Substitutions in a minibinder directed at a bacterial ATP-binding protein

The target was a bacterial ATP-binding protein.

Target sequence: MTVSLADVLIHIDETLSAEDRSDVEGLLRDVEGVVSVHNPEDRPHLTLVGYRPDVTDAGTLLQGIRAKGVHAQMVGL

Starting binder sequence: SLSSSEYFVRMLRMMIKLFRKIKRETGESKEEVARKVMEEMKKLVEEYAEKGGFDVEDIYWAFELAVAKQ

Predicted starting complex, target first:
Amino acid sequence: MTVSLADVLIHIDETLSAEDRSDVEGLLRDVEGVVSVHNPEDRPHLTLVGYRPDVTDAGTLLQGIRAKGVHAQMVGL
Amino acid sequence: SLSSSEYFVRMLRMMIKLFRKIKRETGESKEEVARKVMEEMKKLVEEYAEKGGFDVEDIYWAFELAVAKQ
């Protein structure tokens, strides 16, 4: 059995506060299969998520973010 | 009107498409092809950034991530 990693870049339309960005990062980190979450301080609209594709998928991650009421899309890499 | 994310996604998709075309046609290194794409699309990037309200540095950062995965 081979462990694989995938990533997805997510763009959020809104300019979120530092508190709201922290909340989004926290919810992503709580999803089973997420390995890393990176939201650069100088790029508040972009979040890079590393995940195990055998455990979760980009659609599930995106649904979690949208449940907070933000407008977001997956950015294909 | 298109959302910020829609402008961003469309711009990045066009850059990746052009990258793949030039890479296939020339066989040059990823770094050289990426530079050519950024040069050729500079004005369009600026137009989309203005319309979409995104930072041009964000699109270049995302493009470099995409190139690394090629």

Every structure and binding outcome described here was predicted by computation rather than measured.

The first mutant carried E57S in helix 3 of the binder, where the glutamate had hydrogen-bonded to target R43 through its backbone alone. The substitution was computed to be favorable, and the mutant became the baseline. Serine kept the backbone bond and added one from its hydroxyl to R43, while binder L65 came to rest against target L77. The short side chain probably placed an acceptor where the arginine could reach it.

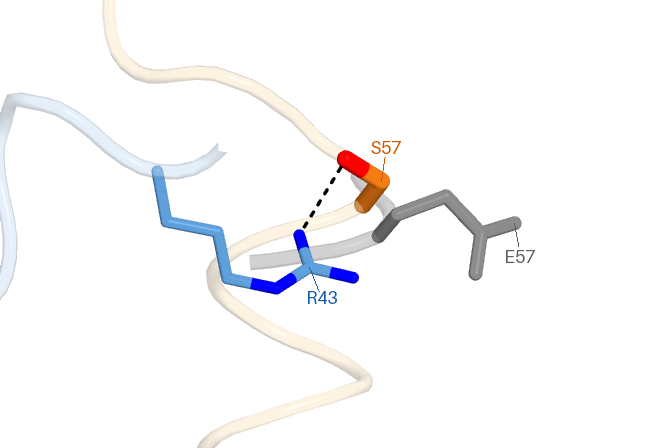
E57S beside target R43, with the old side chain in gray, the new one in orange and the target in blue. Dashes in these pictures mark polar contacts in a single prediction; the description keeps to bonds found in a majority of the models.

S4H, in helix 1, replaced a serine that lay against target D13. This mutant was predicted to bind much more weakly than the baseline and was discarded. Histidine also lay against D13, so the contacts did not explain the loss, although the ring may have been too bulky for this site.

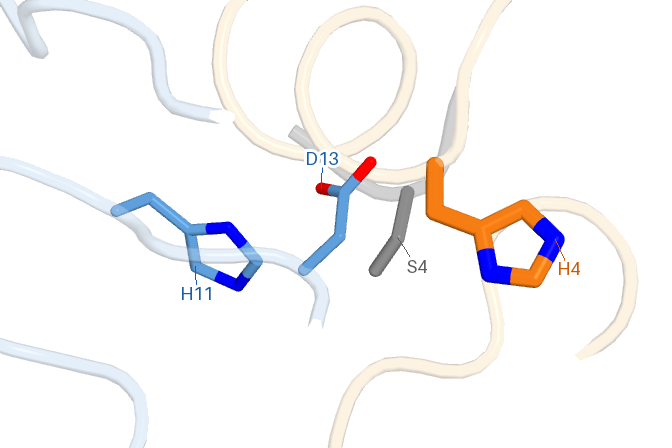
S4H with target H11 and D13.

S57Y exchanged the serine that bonded to target R43 through both backbone and side chain. The calculation strongly disfavored it, and S57 was retained. Tyrosine, like the original glutamate, made only the backbone bond, presumably because its hydroxyl sat too far from the main chain to stand in for that of serine.

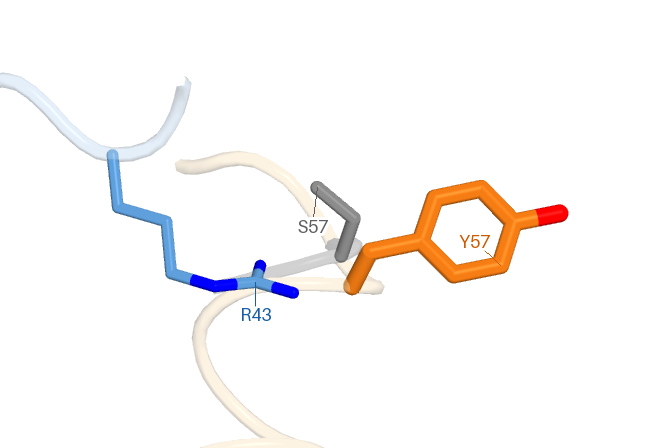
S57Y with target R43.

The next mutant combined L44Q, at a helix 2 position with no persistent target contact, and S57E, which reverted the serine bonded to target R43. It was expected to be a weaker binder and was set aside. Q44 made no lasting contact either, and E57 kept only the backbone bond. Loss of the hydroxyl bond could account for the result, and any separate effect of L44Q was unresolved.

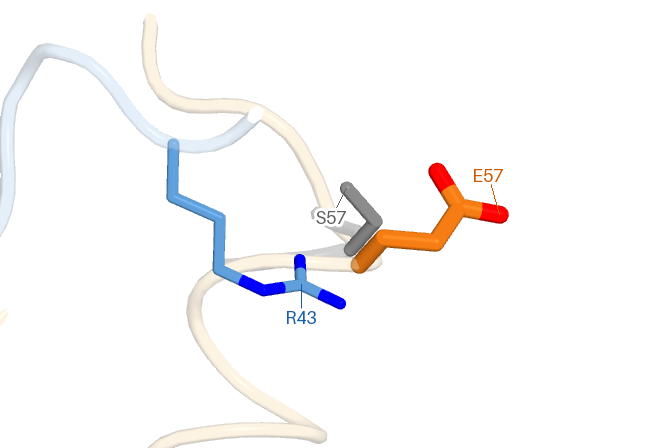
S57E with target R43.

A62R, in helix 3, replaced an alanine that only grazed target L9 and L77. It was predicted to destabilize the complex greatly and was not kept. The mutant could not be placed reliably on the target, so no new contacts could be assigned. A long, charged side chain was probably hard to accommodate beside these leucines.

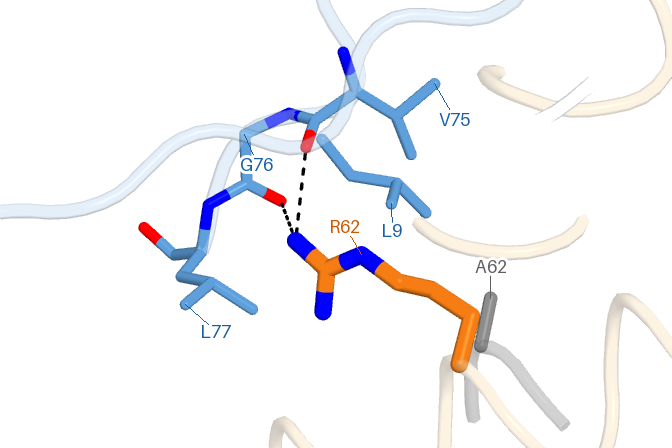
A62R with target L9, V75, G76 and L77.

D58T altered a helix 3 aspartate that rested against target R43 and L46 and formed a salt bridge with R43. The substitution was computed to be unfavorable, and D58 stayed. Threonine still touched L46 and hydrogen-bonded to R43, but the salt bridge disappeared, as did the backbone bond from binder S57 to R43. New contacts from binder R13 to target M74 and V75 apparently did not offset the looser hold on the target arginine.

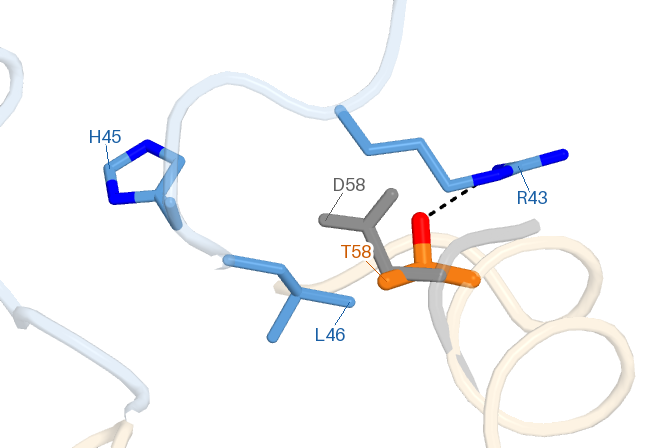
D58T with target R43, H45 and L46.

R10P placed proline in helix 1, at a position that had no sustained contact with the target. The mutant was predicted to bind more tightly and became the baseline. Proline did not engage the target either, but binder S3 and S4 gained hydrogen bonds to target D13, and binder V9 reached target Q73. Binder S5, F8 and A66 lost their packing against target H11, V75 and L77, respectively. Proline usually distorts a helix, and here it may have shifted the start of helix 1 toward D13.

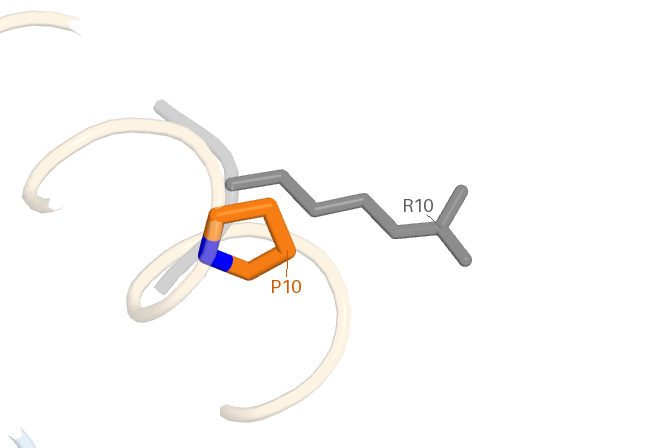
R10P, with no target residue near enough to be drawn.

S3N and V56P were introduced together. S3, in the binder's N-terminal loop, had hydrogen-bonded to target D13, whereas V56 in helix 3 had no regular partner on the target. The pair was favored by the calculation and joined E57S and R10P in the baseline. N3 only brushed D13, and P56 formed no stable contact. Binder S5 traded its hydrogen bonds to target H11 for packing against that residue and a hydrogen bond to target Q73. A small change in the seating of the helices may have been responsible, but neither substitution could be credited alone.

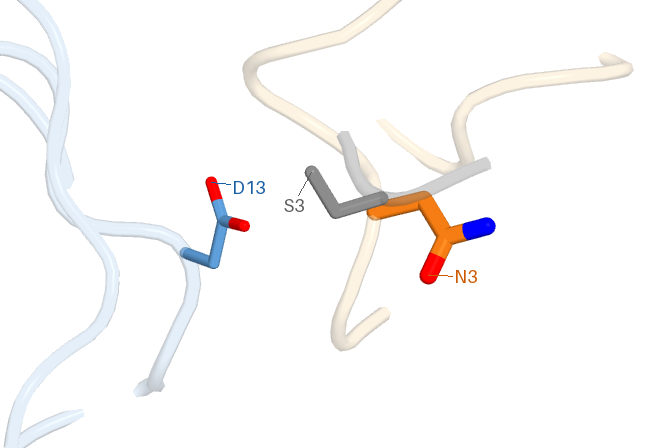
S3N with target D13.

V9Y enlarged a helix 1 valine that sat against target V75. This mutant was expected to be a much weaker binder and was dropped. Tyrosine touched target M74 as well as V75, but the hydrogen bonds from binder R13 to the M74 backbone and from binder S5 to target Q73 were lost. The ring probably crowded its neighbors away from this target strand.

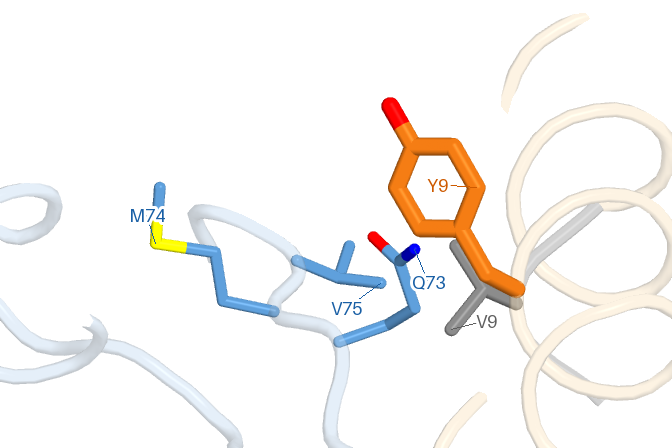
V9Y with target Q73, M74 and V75.

S1K changed the binder's N-terminal residue, which made only glancing contact with target D13. The calculation disfavored it, leaving the baseline unchanged. Despite its complementary charge, lysine did not settle on D13 or any other target residue. Binder S5 switched its hydrogen bond from target Q73 back to H11, suggesting an indirect effect.

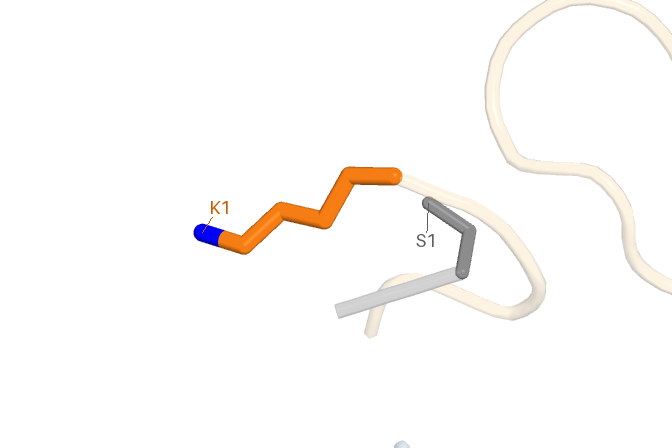
S1K, with no target residue within drawing range.

S5Q and F8T were combined in helix 1. S5 had packed against target H11 and Q73 and hydrogen-bonded to D13 and Q73, while F8 had lain against target H11 and L46. The pair was computed to be highly unfavorable and was rejected. Q5 retained only packing with Q73, T8 touched only H11, and binder D58 no longer packed against target R43. Both the lost hydrogen bonds and the smaller nonpolar surface were plausible causes, though their shares could not be separated.

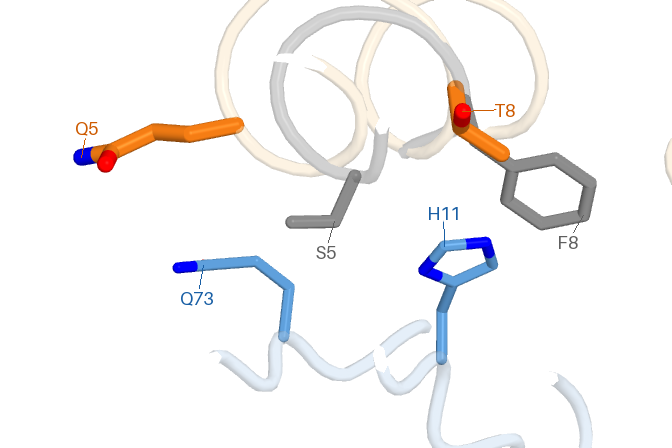
S5Q and F8T with target H11 and Q73, with the old binder superposed on the new pose.

Another mutant paired S4N with W61F. S4 had hydrogen-bonded to target D13, and W61 in helix 3 had covered target P40, R43 and L46. The mutant was predicted to bind far more weakly, and neither substitution was kept. N4 lay against target H11 and D13 without the hydrogen bond, while F61 touched the same residues as tryptophan. Binder S5 also lost its bond to target Q73, and binder D58 its packing against R43. The cost may have come from the disturbed polar contacts, the smaller ring, or both.

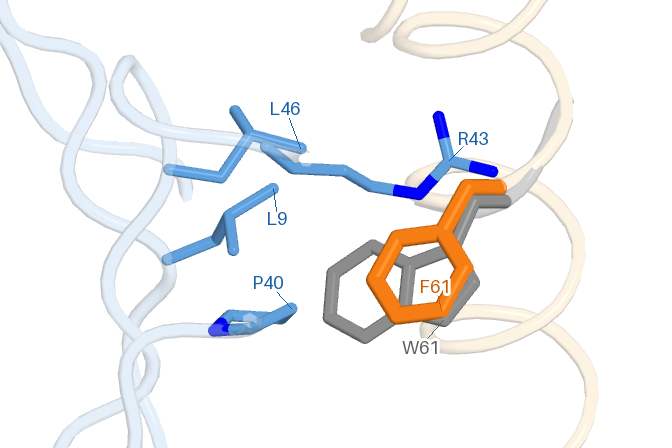
W61F with target L9, P40, R43 and L46.

Q70E added a negative charge at the binder's C-terminus, where glutamine had lightly touched target L77. It was predicted to destabilize the complex and was not adopted. Glutamate had no consistent contact with the target, and the contacts gave little explanation. Repulsion from the terminal carboxylate of L77, which ended the modelled target chain, was one possibility.

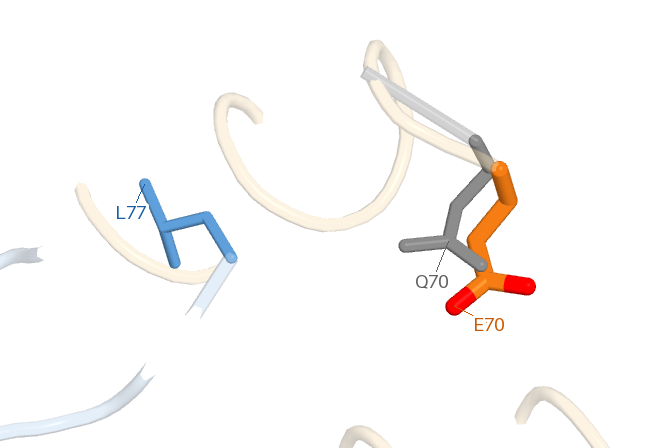
Q70E with target L77.

F8Q removed the helix 1 ring that lay against target H11 and L46. The substitution was strongly disfavored by the calculation, and F8 was retained. Glutamine packed against H11 and hydrogen-bonded to it but did not contact L46. Binder S4 moved its hydrogen bond from target D13 to H11, and binder S5 lost its backbone bond to D13. A polar bond to the histidine seemed a poor replacement for a ring spanning both histidine and leucine.

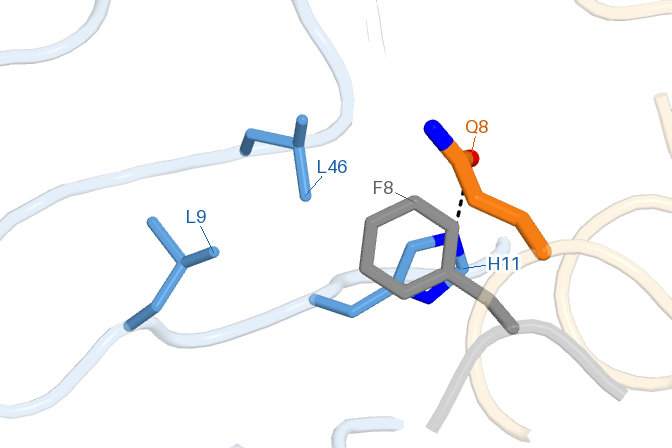
F8Q with target L9, H11 and L46.

F8R put a longer, charged side chain in place of the same phenylalanine on target H11 and L46. The mutant was expected to be a far weaker binder and was discarded. Arginine hydrogen-bonded to H11 and packed against target H11 and H45, but the L46 contact was again absent, as were the same bonds to target D13. Every replacement of F8 thus gave up L46, suggesting that this leucine needed a sizable nonpolar partner.

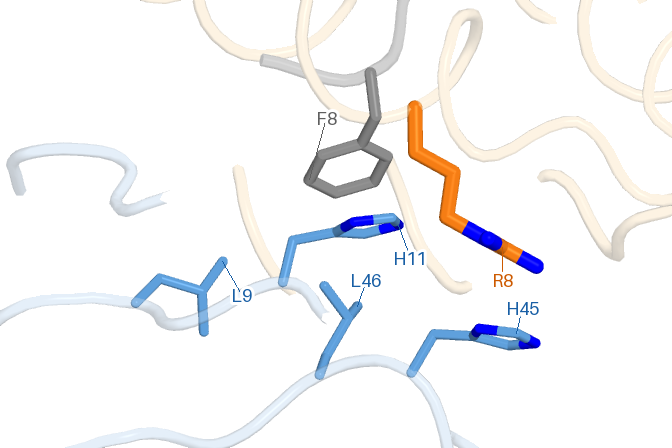
F8R with target L9, H11, H45 and L46.

W61I and L65H were made together in helix 3, where W61 had covered target P40, R43 and L46 and L65 had nestled against target L48 and L77. The pair was predicted to destabilize the complex severely and was not carried forward. No dependable binding arrangement emerged, leaving the new contacts unknown. Shrinking one hydrophobic side chain while making the other polar probably undermined this face of the helix, although neither change was isolated.

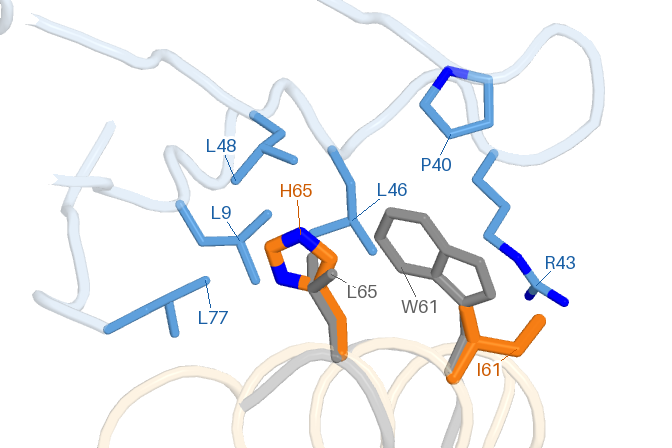
W61I and L65H with target L9, P40, R43, L46, L48 and L77, with the mutant superposed on the earlier design's pose.

R13I was combined with W61T. R13 in helix 1 had hydrogen-bonded to the backbone of target M74, and W61 had lain across target P40, R43 and L46. The mutant was predicted to bind about as tightly as the baseline, which was retained. I13 merely skimmed target V75, whereas T61 hydrogen-bonded to target E41 and R43 and packed against both and L46. Binder S5 regained its bonds to target H11, binder S57 lost its backbone bond to R43, and binder E64 approached the like-charged E41. Gains and losses may have balanced, so tryptophan did not appear indispensable in this combination.

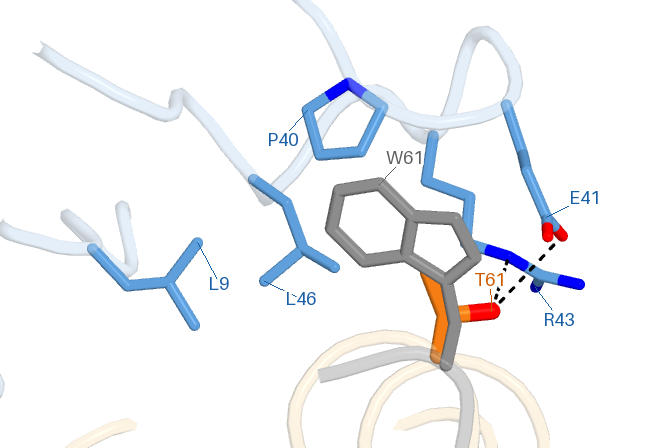
W61T with target L9, P40, E41, R43 and L46.

A62Y replaced the helix 3 alanine, which in this baseline had only marginal contact with target L9. It was computed to be very unfavorable, and A62 was kept. Tyrosine packed against L9 and hydrogen-bonded to its backbone, but binder S4 lost its bond to target D13, and binder S5 and L65 lost their packing against target H11 and L77, respectively. Together with A62R, this suggested that a large residue here pried apart the surrounding interface.

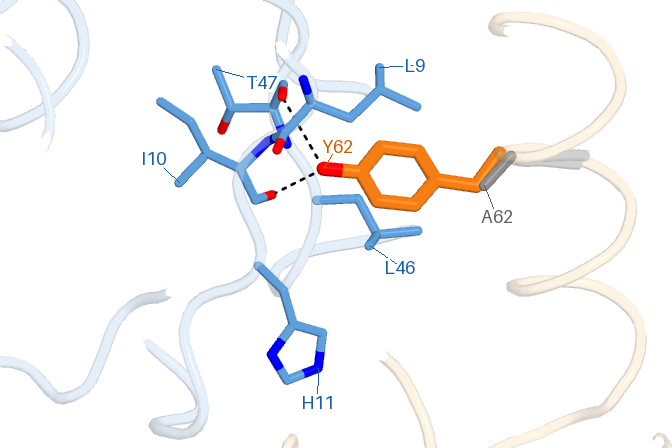
A62Y with target L9, I10, H11, L46 and T47.

The best design overall carried S3N, R10P, V56P and E57S. It was expected to be a much stronger binder than the starting design, and its interface was predicted with confidence.

Final binder sequence: SLNSSEYFVPMLRMMIKLFRKIKRETGESKEEVARKVMEEMKKLVEEYAEKGGFDPSDIYWAFELAVAKQ

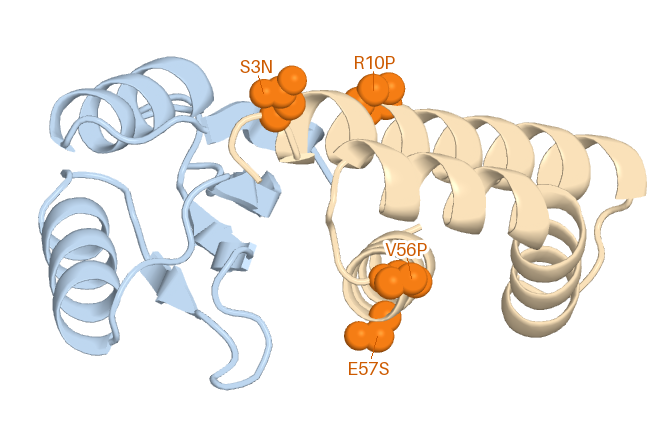
The whole final complex, with the target in pale blue, the binder in pale orange and the side chains that differ from the start as orange spheres.

In binder helix 1, the predictions favored small hydrogen-bonding residues, S4 and S5, beside target D13, with S5 also reaching target Q73. They favored a nonpolar ring, F8, across target H11 and L46, and a compact V9 against target V75. Binder L12 on V75 and binder R13 on the target M74 backbone completed this face. In helix 3, target R43 was best served by the short hydroxyl side chain of S57 and the negative charge of D58. Binder W61 covered target P40, R43 and L46, although a hydrogen-bonding threonine was tolerated alongside R13I. Binder L65 supplied hydrophobic contact with target L48 and L77, and binder K69 formed a salt bridge with target D7, but neither was tested alone.

The predictions disfavored bulky side chains at binder positions 4, 9, 57 and 62, polar replacements for F8, loss of the D58 salt bridge, and the charged terminal substitutions S1K and Q70E. Outside the direct contacts, they favored proline at binder position 10 and, in combination with S3N, at position 56, probably through the way the helices were presented to the target.